# Tuning a nanobody against a Methanogenium protein

Let's begin with the starting design, a 124-residue nanobody modelled with its three CDR loops against a dihydroneopterin aldolase family protein from Methanogenium. Every structure and binding outcome here came from computation, and none from measurement.

The target: MTRDDVQAAFEAGIKLGALYHQWVGTPISPDTAKSVETAIANAVALQPCVDSVSVTINTNMMEINSFGYSELAGKMLEVEIQTTVEDITCTASLKFDGEYPLMEIIDIDDRTGHPGN

The starting nanobody: QVQLQESGGGLEQAGDSLRLSCAASGLDSVNAKIGWFRQAPGKEREFVAYIIIANGRTYYTNSVKGRFTISRDNAKNTVYLQMNSLKPEDTAVYYCARRDSFGRPYDLEAYDYWGQGTQVTVSS

The two are predicted to dock like this:
Amino acid sequence: MTRDDVQAAFEAGIKLGALYHQWVGTPISPDTAKSVETAIANAVALQPCVDSVSVTINTNMMEINSFGYSELAGKMLEVEIQTTVEDITCTASLKFDGEYPLMEIIDIDDRTGHPGN
Amino acid sequence: QVQLQESGGGLEQAGDSLRLSCAASGLDSVNAKIGWFRQAPGKEREFVAYIIIANGRTYYTNSVKGRFTISRDNAKNTVYLQMNSLKPEDTAVYYCARRDSFGRPYDLEAYDYWGQGTQVTVSS
């Protein structure tokens, strides 16, 4: 791995960690989930190195309280992010694996297929 | 519905400047990106530059860094490619293209929508 590989992965990880802790606990319902997905994606897309982000909130995991809403939990979040540092692109995800809302590196593309000069 | 139309091509002398425009619609996706590609006679289509619509970040192929600038005007739904210090090697049909997908800037298969192209010719 090069220094740019490490930096791209670091940027992806810190963005996933930040969004998790910024948004978990937010009041949410099946009707508002789409608006929250959009808000998270827009906030992440502003940040350095971010090329792409996809946010899906699994409404099937919501437990609606007596007031008609839920609180966003980490297990509900499915996020994919792509960061680029120089010519290195890292894809990472946040997804519930059945036990834990796991953040992991999916792929680091090392310049294979990069156009020459 | 996404529609792309290039304009601004023409005949220039080496050292001159030219600005291409890409009129685009449907750029409200957070992941929307507009790229410029070019294809010289007898060659494969190659990546030139792209811009992320939501935040204005840009990427360039090495041969155009410092000479070309990609920019956007979101109010006009238009992306520009400012081409300075033109060289005969820049002669090509220039295409704008749109993607919303993940992937590297230069992955042709990631671009779902393409314009018709505009010819740029640079004489020595």

Numbering runs sequentially along each chain, and residues are the nanobody's unless marked as the target's.

In CDR1, V30 rested on the target's helical A41 and A45, while N31 and K33 hydrogen-bonded to the target strand spanning D51 to V53. In CDR2, I52 and Y59 met target D51, Y59 with a hydrogen bond. In CDR3, F102 lay across target strand residues S52 to S54 and E80 to Q82, and the G103 backbone bonded to target Q82. Further along, R104 formed a salt bridge with target D109, and Y106 bonded to the backbone of target H114.

## 1. R104K and Y106K

Following R104K and Y106K, the target was predicted to be bound about as well as by the starting design. K104 kept the positive charge and the salt bridge to target D109. K106 traded the backbone hydrogen bond at target H114 for one at target T112, so both jobs were apparently still being done.

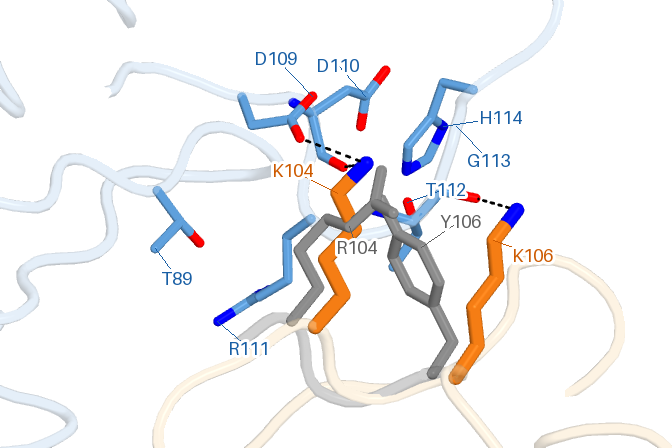
R104K and Y106K near target D109, T112 and H114, with old side chains gray, new ones orange and target residues blue. In every panel, a dashed line is a polar contact in that particular model; a bond that most other predictions lack is treated as absent in the text.

## 2. Y106M

Y106M left the modelled hold on the target about as it was. Methionine gave up the bond to target H114 and only grazed target T112, G113 and P115. That suggested the tyrosine's contacts had been contributing little.

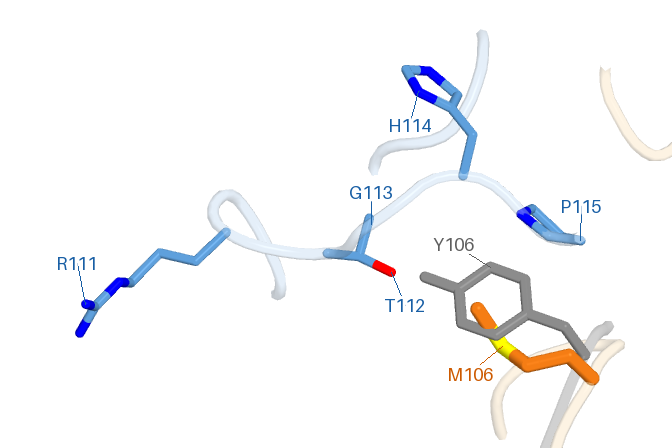
Y106M beside target residues R111 to P115.

## 3. Y59F and Y106N

With Y59F and Y106N in place, binding was expected to decrease relative to the starting design. Lacking a hydroxyl, F59 lost the hydrogen bond to target D51 and lay against target T84 and R111. N106 found no lasting partner. Either swap, or the combination, could have been responsible.

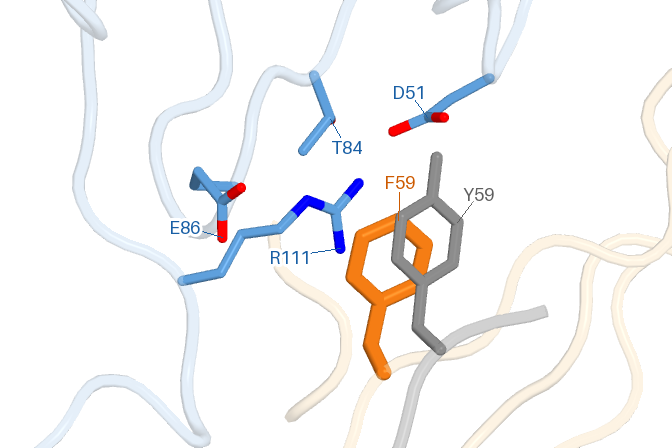
Y59F among target D51, T84, E86 and R111.

## 4. N31D and F102K

After N31D and F102K, the target was predicted to be bound far worse than by the starting design. The model could not place this variant reliably, so its contacts were unknown. Plausibly, aspartate could not donate asparagine's hydrogen bond to the backbone of target V53, and lysine was a poor substitute for a flat ring covering two strands.

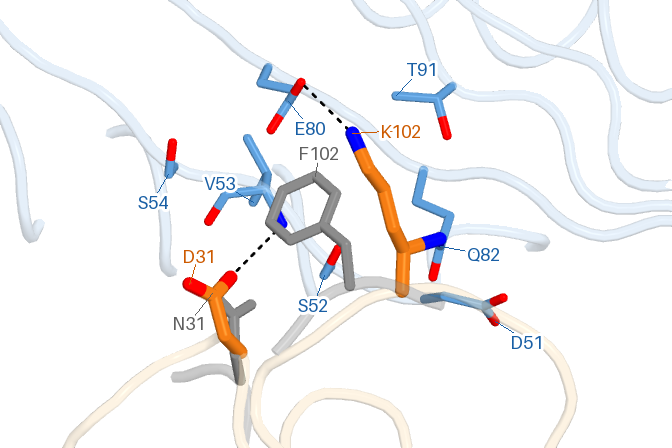
N31D and F102K near target D51 to S54, E80 and Q82.

## 5. I52D and Y59H

I52D and Y59H left the predicted grip much looser than the starting design's. No dependable arrangement of the complex emerged. Both original residues had touched target D51, so a new negative charge may have repelled it, and the shorter histidine may have fallen out of reach.

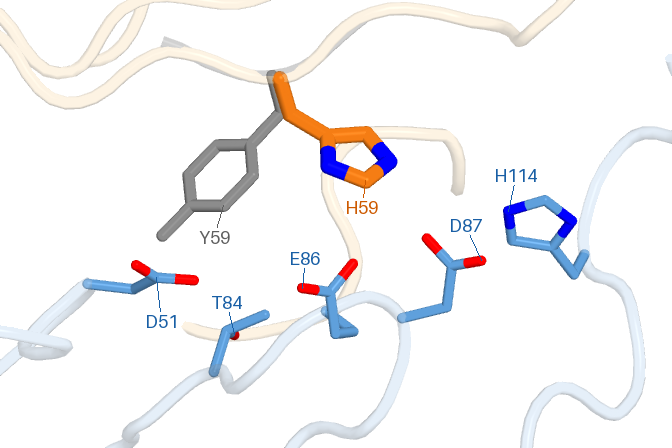
Y59H, laid onto the earlier design's pose, near target D51, T84 and E86.

## 6. I52P and Y59F

Once I52P and Y59F were made, binding was expected to stay about level with the starting design. P52 only brushed target D51, and F59 only brushed target E86. Meanwhile N55 settled against target L46 and bonded to the backbone of target Q47, perhaps making up the difference. The bond from Y59 to target D51 therefore seemed dispensable in this setting.

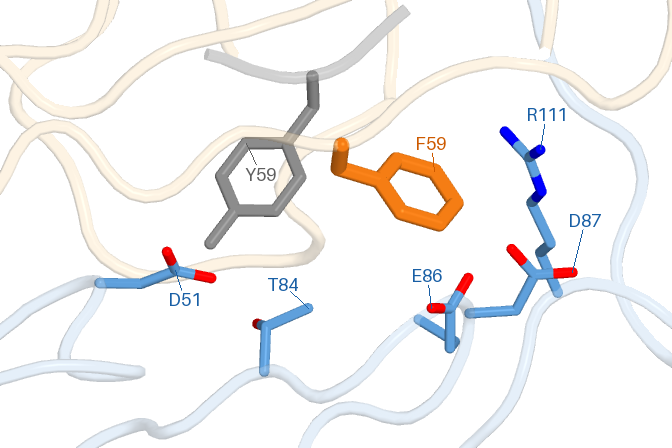
Y59F near target D51, T84, E86 and D87.

## 7. G103V

Following G103V, the target was predicted to be held far more weakly than by the starting design. The glycine backbone had bonded to target Q82, whereas the variant had no trustworthy placement. A branched side chain probably crowded this close approach or disfavored the loop shape that glycine allowed.

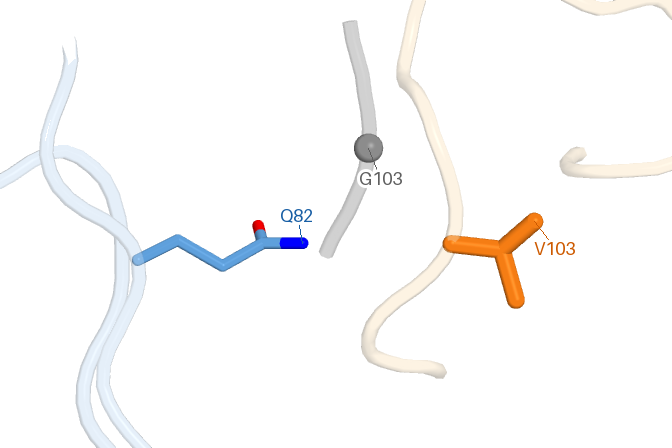
G103V beside target Q82.

## 8. V30G

V30G made the computed hold much looser than the starting design's, and the docking became uncertain. Valine had given target A41 and A45 a small hydrophobic partner. Glycine removed that side chain and may also have made CDR1 floppier.

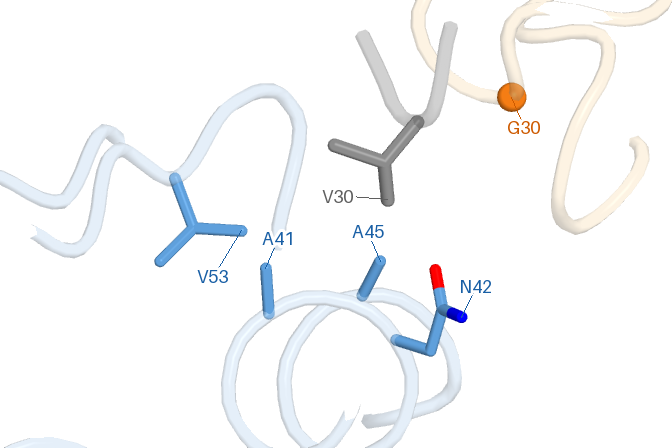
V30G, laid onto the earlier design's pose, near target A41, N42, A45 and V53.

## 9. R57N and R104S

With R57N and R104S, binding was expected to increase greatly over the starting design, and this became the best design so far. Like the arginine before it, N57 only skimmed the target loop around C49 and V50. S104 gave up the salt bridge to target D109, while N55 engaged target L46 and Q47.

Shedding two long, charged side chains may have let the loops seat better. But the same N55 contacts had appeared in variant 6 without a net gain, so the contacts did not fully explain this result, and neither swap could take sole credit.

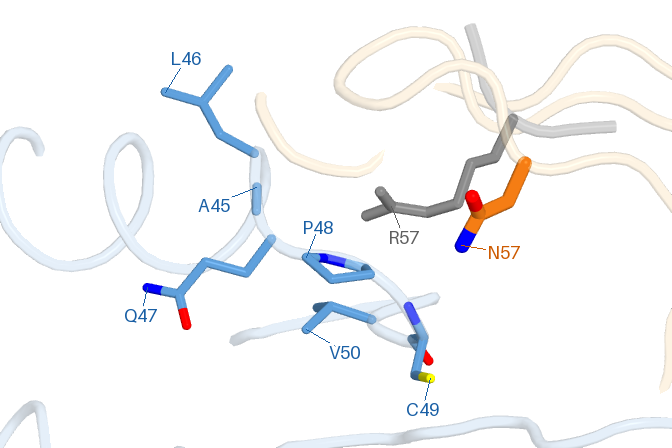
R57N beside target residues A45 to V50.

## 10. N57P and Y59W

After N57P and Y59W, the target was predicted to be bound far worse than by the best design so far. The model settled on no convincing complex. Proline may have distorted CDR2 beside the target's C49 loop, or tryptophan may have been too bulky where tyrosine had bonded to target D51.

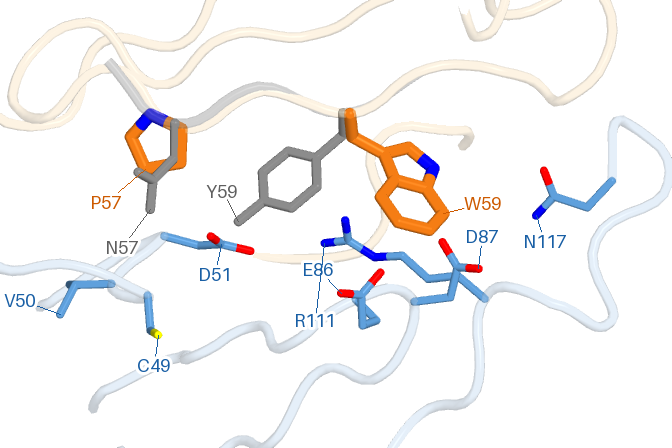
N57P and Y59W, laid onto the earlier design's pose, near target C49, V50, D51 and E86.

## 11. I52V

I52V tightened the modelled hold, and this variant took over as the best design so far. Valine still leaned on target D51, and new hydrogen bonds ran from Y50 to target D51, from the S101 backbone to target S52, and from S104 to target D109. Trimming one carbon perhaps let the neighboring polar groups settle closer.

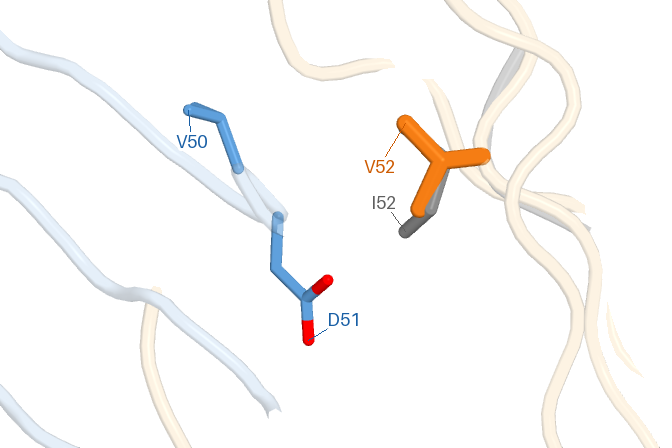
I52V next to target V50 and D51.

## 12. Y106T and L108P

Once Y106T and L108P were added, binding was expected to rise above the best design so far, and both swaps were carried forward. Y106 had rested on target R111 and H114, yet neither new residue touched the target consistently.

Instead, the nanobody shifted. K33 gained a salt bridge to target D51, and Y59 moved against target E86 and D87. Target D51 lost its bonds from Y50 and Y59 and its contact with V52. The benefit was probably indirect, through the shape of CDR3.

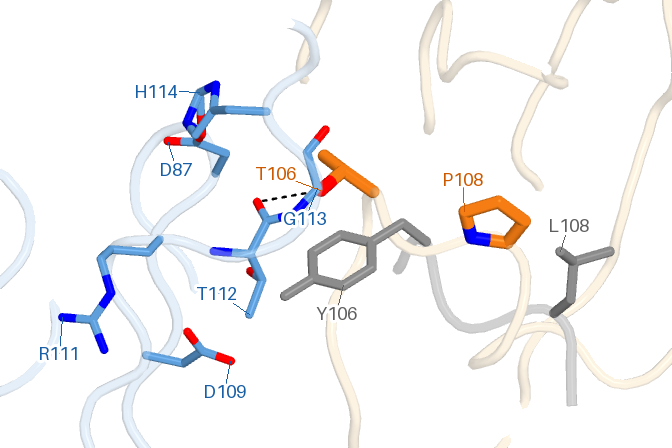
Y106T and L108P near target D87, R111 and H114.

## 13. V30H and F102S

Following V30H and F102S, the target was predicted to be bound much less well than by the best design so far. H30 pressed on the target helix, which V30 by then only brushed, and bonded to the backbone of target V53. But S102 kept only target Q82 from the broad patch that phenylalanine had covered, and the salt bridges from K33 and R99 to target D51 disappeared. Losing the ring was the likelier cause, though it was not tested alone.

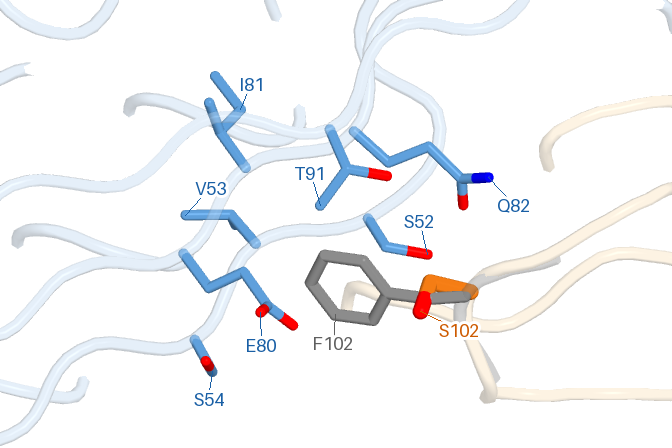
F102S over target S52 to S54, E80 to Q82 and T91.

## 14. T106Y

T106Y loosened the predicted hold relative to the best design so far. The restored tyrosine reached target R111, and Y50 regained its bond to target D51, but F102 lost touch with target T91. With P108 present, threonine was thus preferred, perhaps because the tyrosine nudged CDR3 out of its best seat.

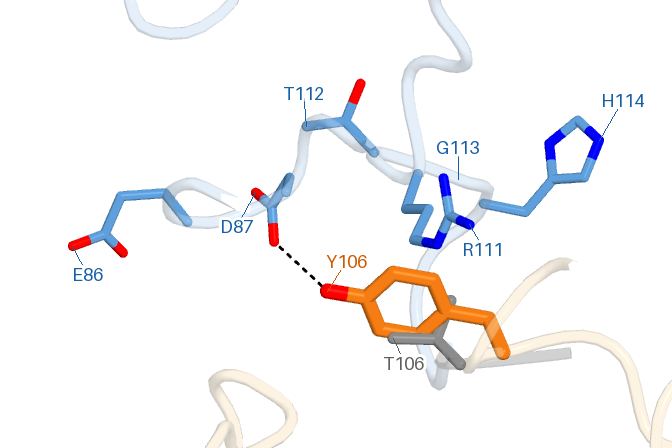
T106Y near target D87, R111 and H114.

## 15. G103A and T106Q

With G103A and T106Q, binding was expected to fall below the best design so far. A103 lost the backbone bond to target Q82, and Q106 only grazed target D87, T112 and G113. Y50 and V52 returned to target D51, but K33 lost its salt bridge there, and Y59 left target E86 and D87. This fitted the idea that position 103 had little room for a side chain, although T106Q may have contributed.

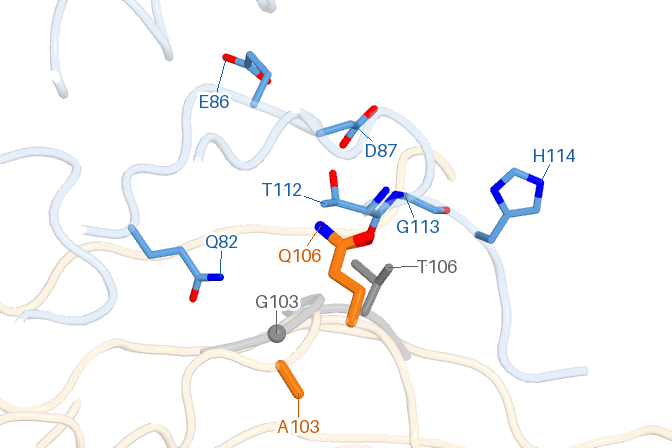
G103A and T106Q near target Q82, D87, T112 and G113.

## 16. N55M

After N55M, the target was predicted to be held far more weakly than by the best design so far, and the model could not dock the variant with any certainty. The asparagine had been hydrogen-bonding to the backbone of target A45, Q47 and V50, where the helix gives way to a loop. Methionine has no amide to satisfy those backbone groups, which probably explained the drop.

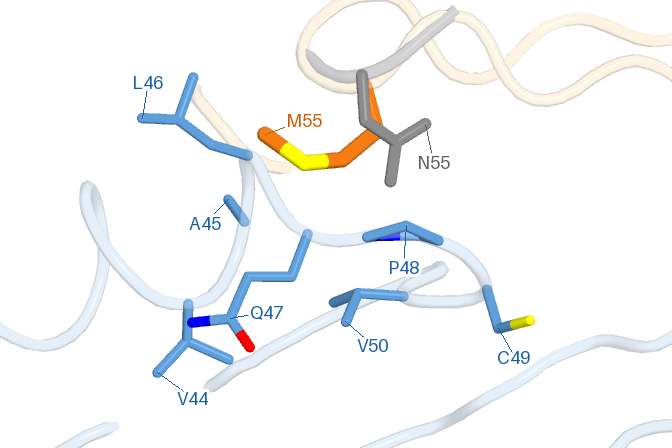
N55M, laid onto the earlier design's pose, beside target V44 to V50.

## 17. A54V and S101L

A54V and S101L left the computed grip much looser than that of the best design so far. V54 still touched target A45, and L101, like serine, only skimmed target S52. Elsewhere, Y50 bonded to target D51, but K33 lost its packing against that residue, Y59 left target D87 for target T84, and F102 left target T91. The extra bulk may have pushed neighbors out of place.

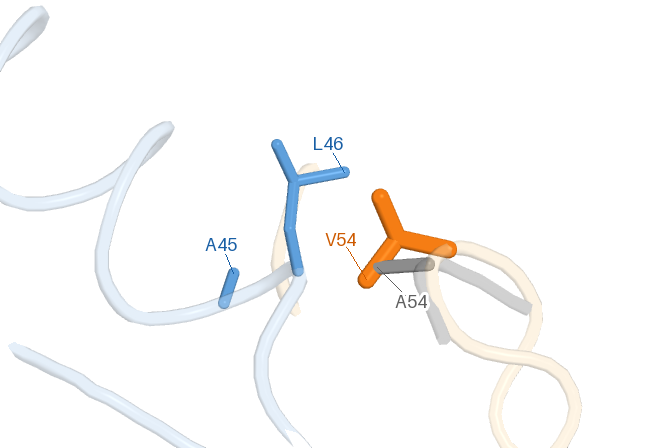
A54V against target A45 and L46.

## 18. S101F and S104Y

Once S101F and S104Y were made, binding was expected to decrease relative to the best design so far. F101 hardly reached target S52. Y104, where serine had lacked a stable partner, bonded to target D109 and lay along target R111 to G113. However, K65 lost its salt bridge to target E86, F102 left target T91, and P105 left target T89. The new contacts seemed not to repay those losses.

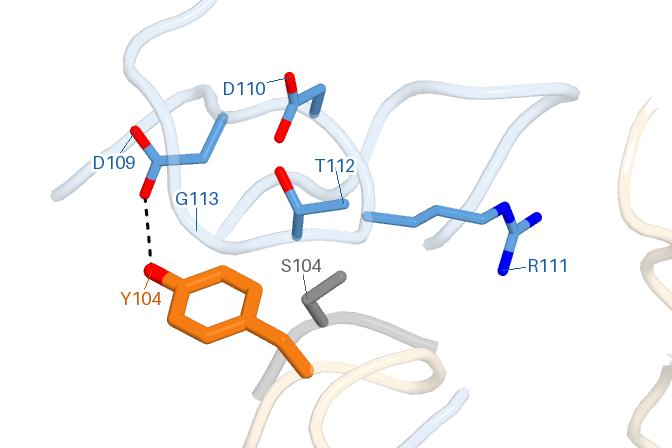
S104Y beside target residues D109 to G113.

## What this target wants from a binder

The best design overall was variant 12, carrying I52V, R57N, R104S, Y106T and L108P. It was predicted to bind far better than the start, with a confidently modelled interface.

Its sequence: QVQLQESGGGLEQAGDSLRLSCAASGLDSVNAKIGWFRQAPGKEREFVAYIVIANGNTYYTNSVKGRFTISRDNAKNTVYLQMNSLKPEDTAVYYCARRDSFGSPTDPEAYDYWGQGTQVTVSS

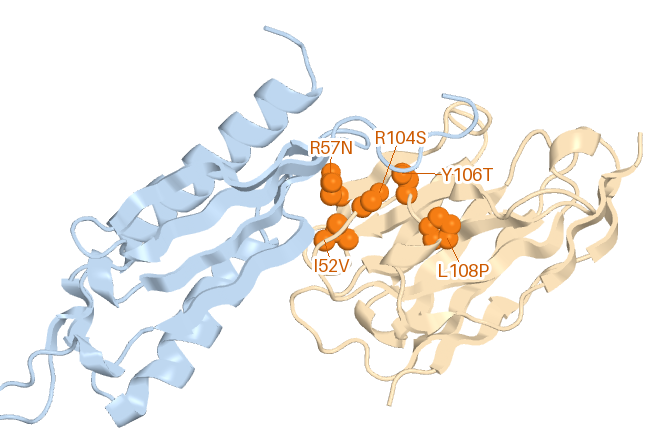
The final complex, with the target pale blue, the nanobody pale orange and side chains that differ from the start as orange spheres.

So what did the predictions favor? On the target's strands, they favored an aromatic ring at 102, with glycine at 103 bonding to target Q82. Target D51 was met by the positive charges of K33 and R99, and the backbone of target V53 by the amide of N31. At the end of the target helix, they favored asparagine at 55 for its backbone hydrogen bonds, with small hydrophobic residues at 30 and 54. Y59 and framework K65 met the target's acidic loop around E86, and P105 rested on target T89.

Around that core, the predictions favored modest side chains: valine at 52, threonine at 106 alongside proline at 108, and, tested only as a pair, asparagine at 57 with serine at 104. They disfavored stripping the side chain from 30, replacing the amide at 55 and adding bulk at 103. Paired swaps also cautioned against acids near target D51, loss of the ring at 102, and larger residues at 54 and 101. Reaching for target D109 to H114 brought no dependable reward, and the design with the best predicted binding had no steady contact there.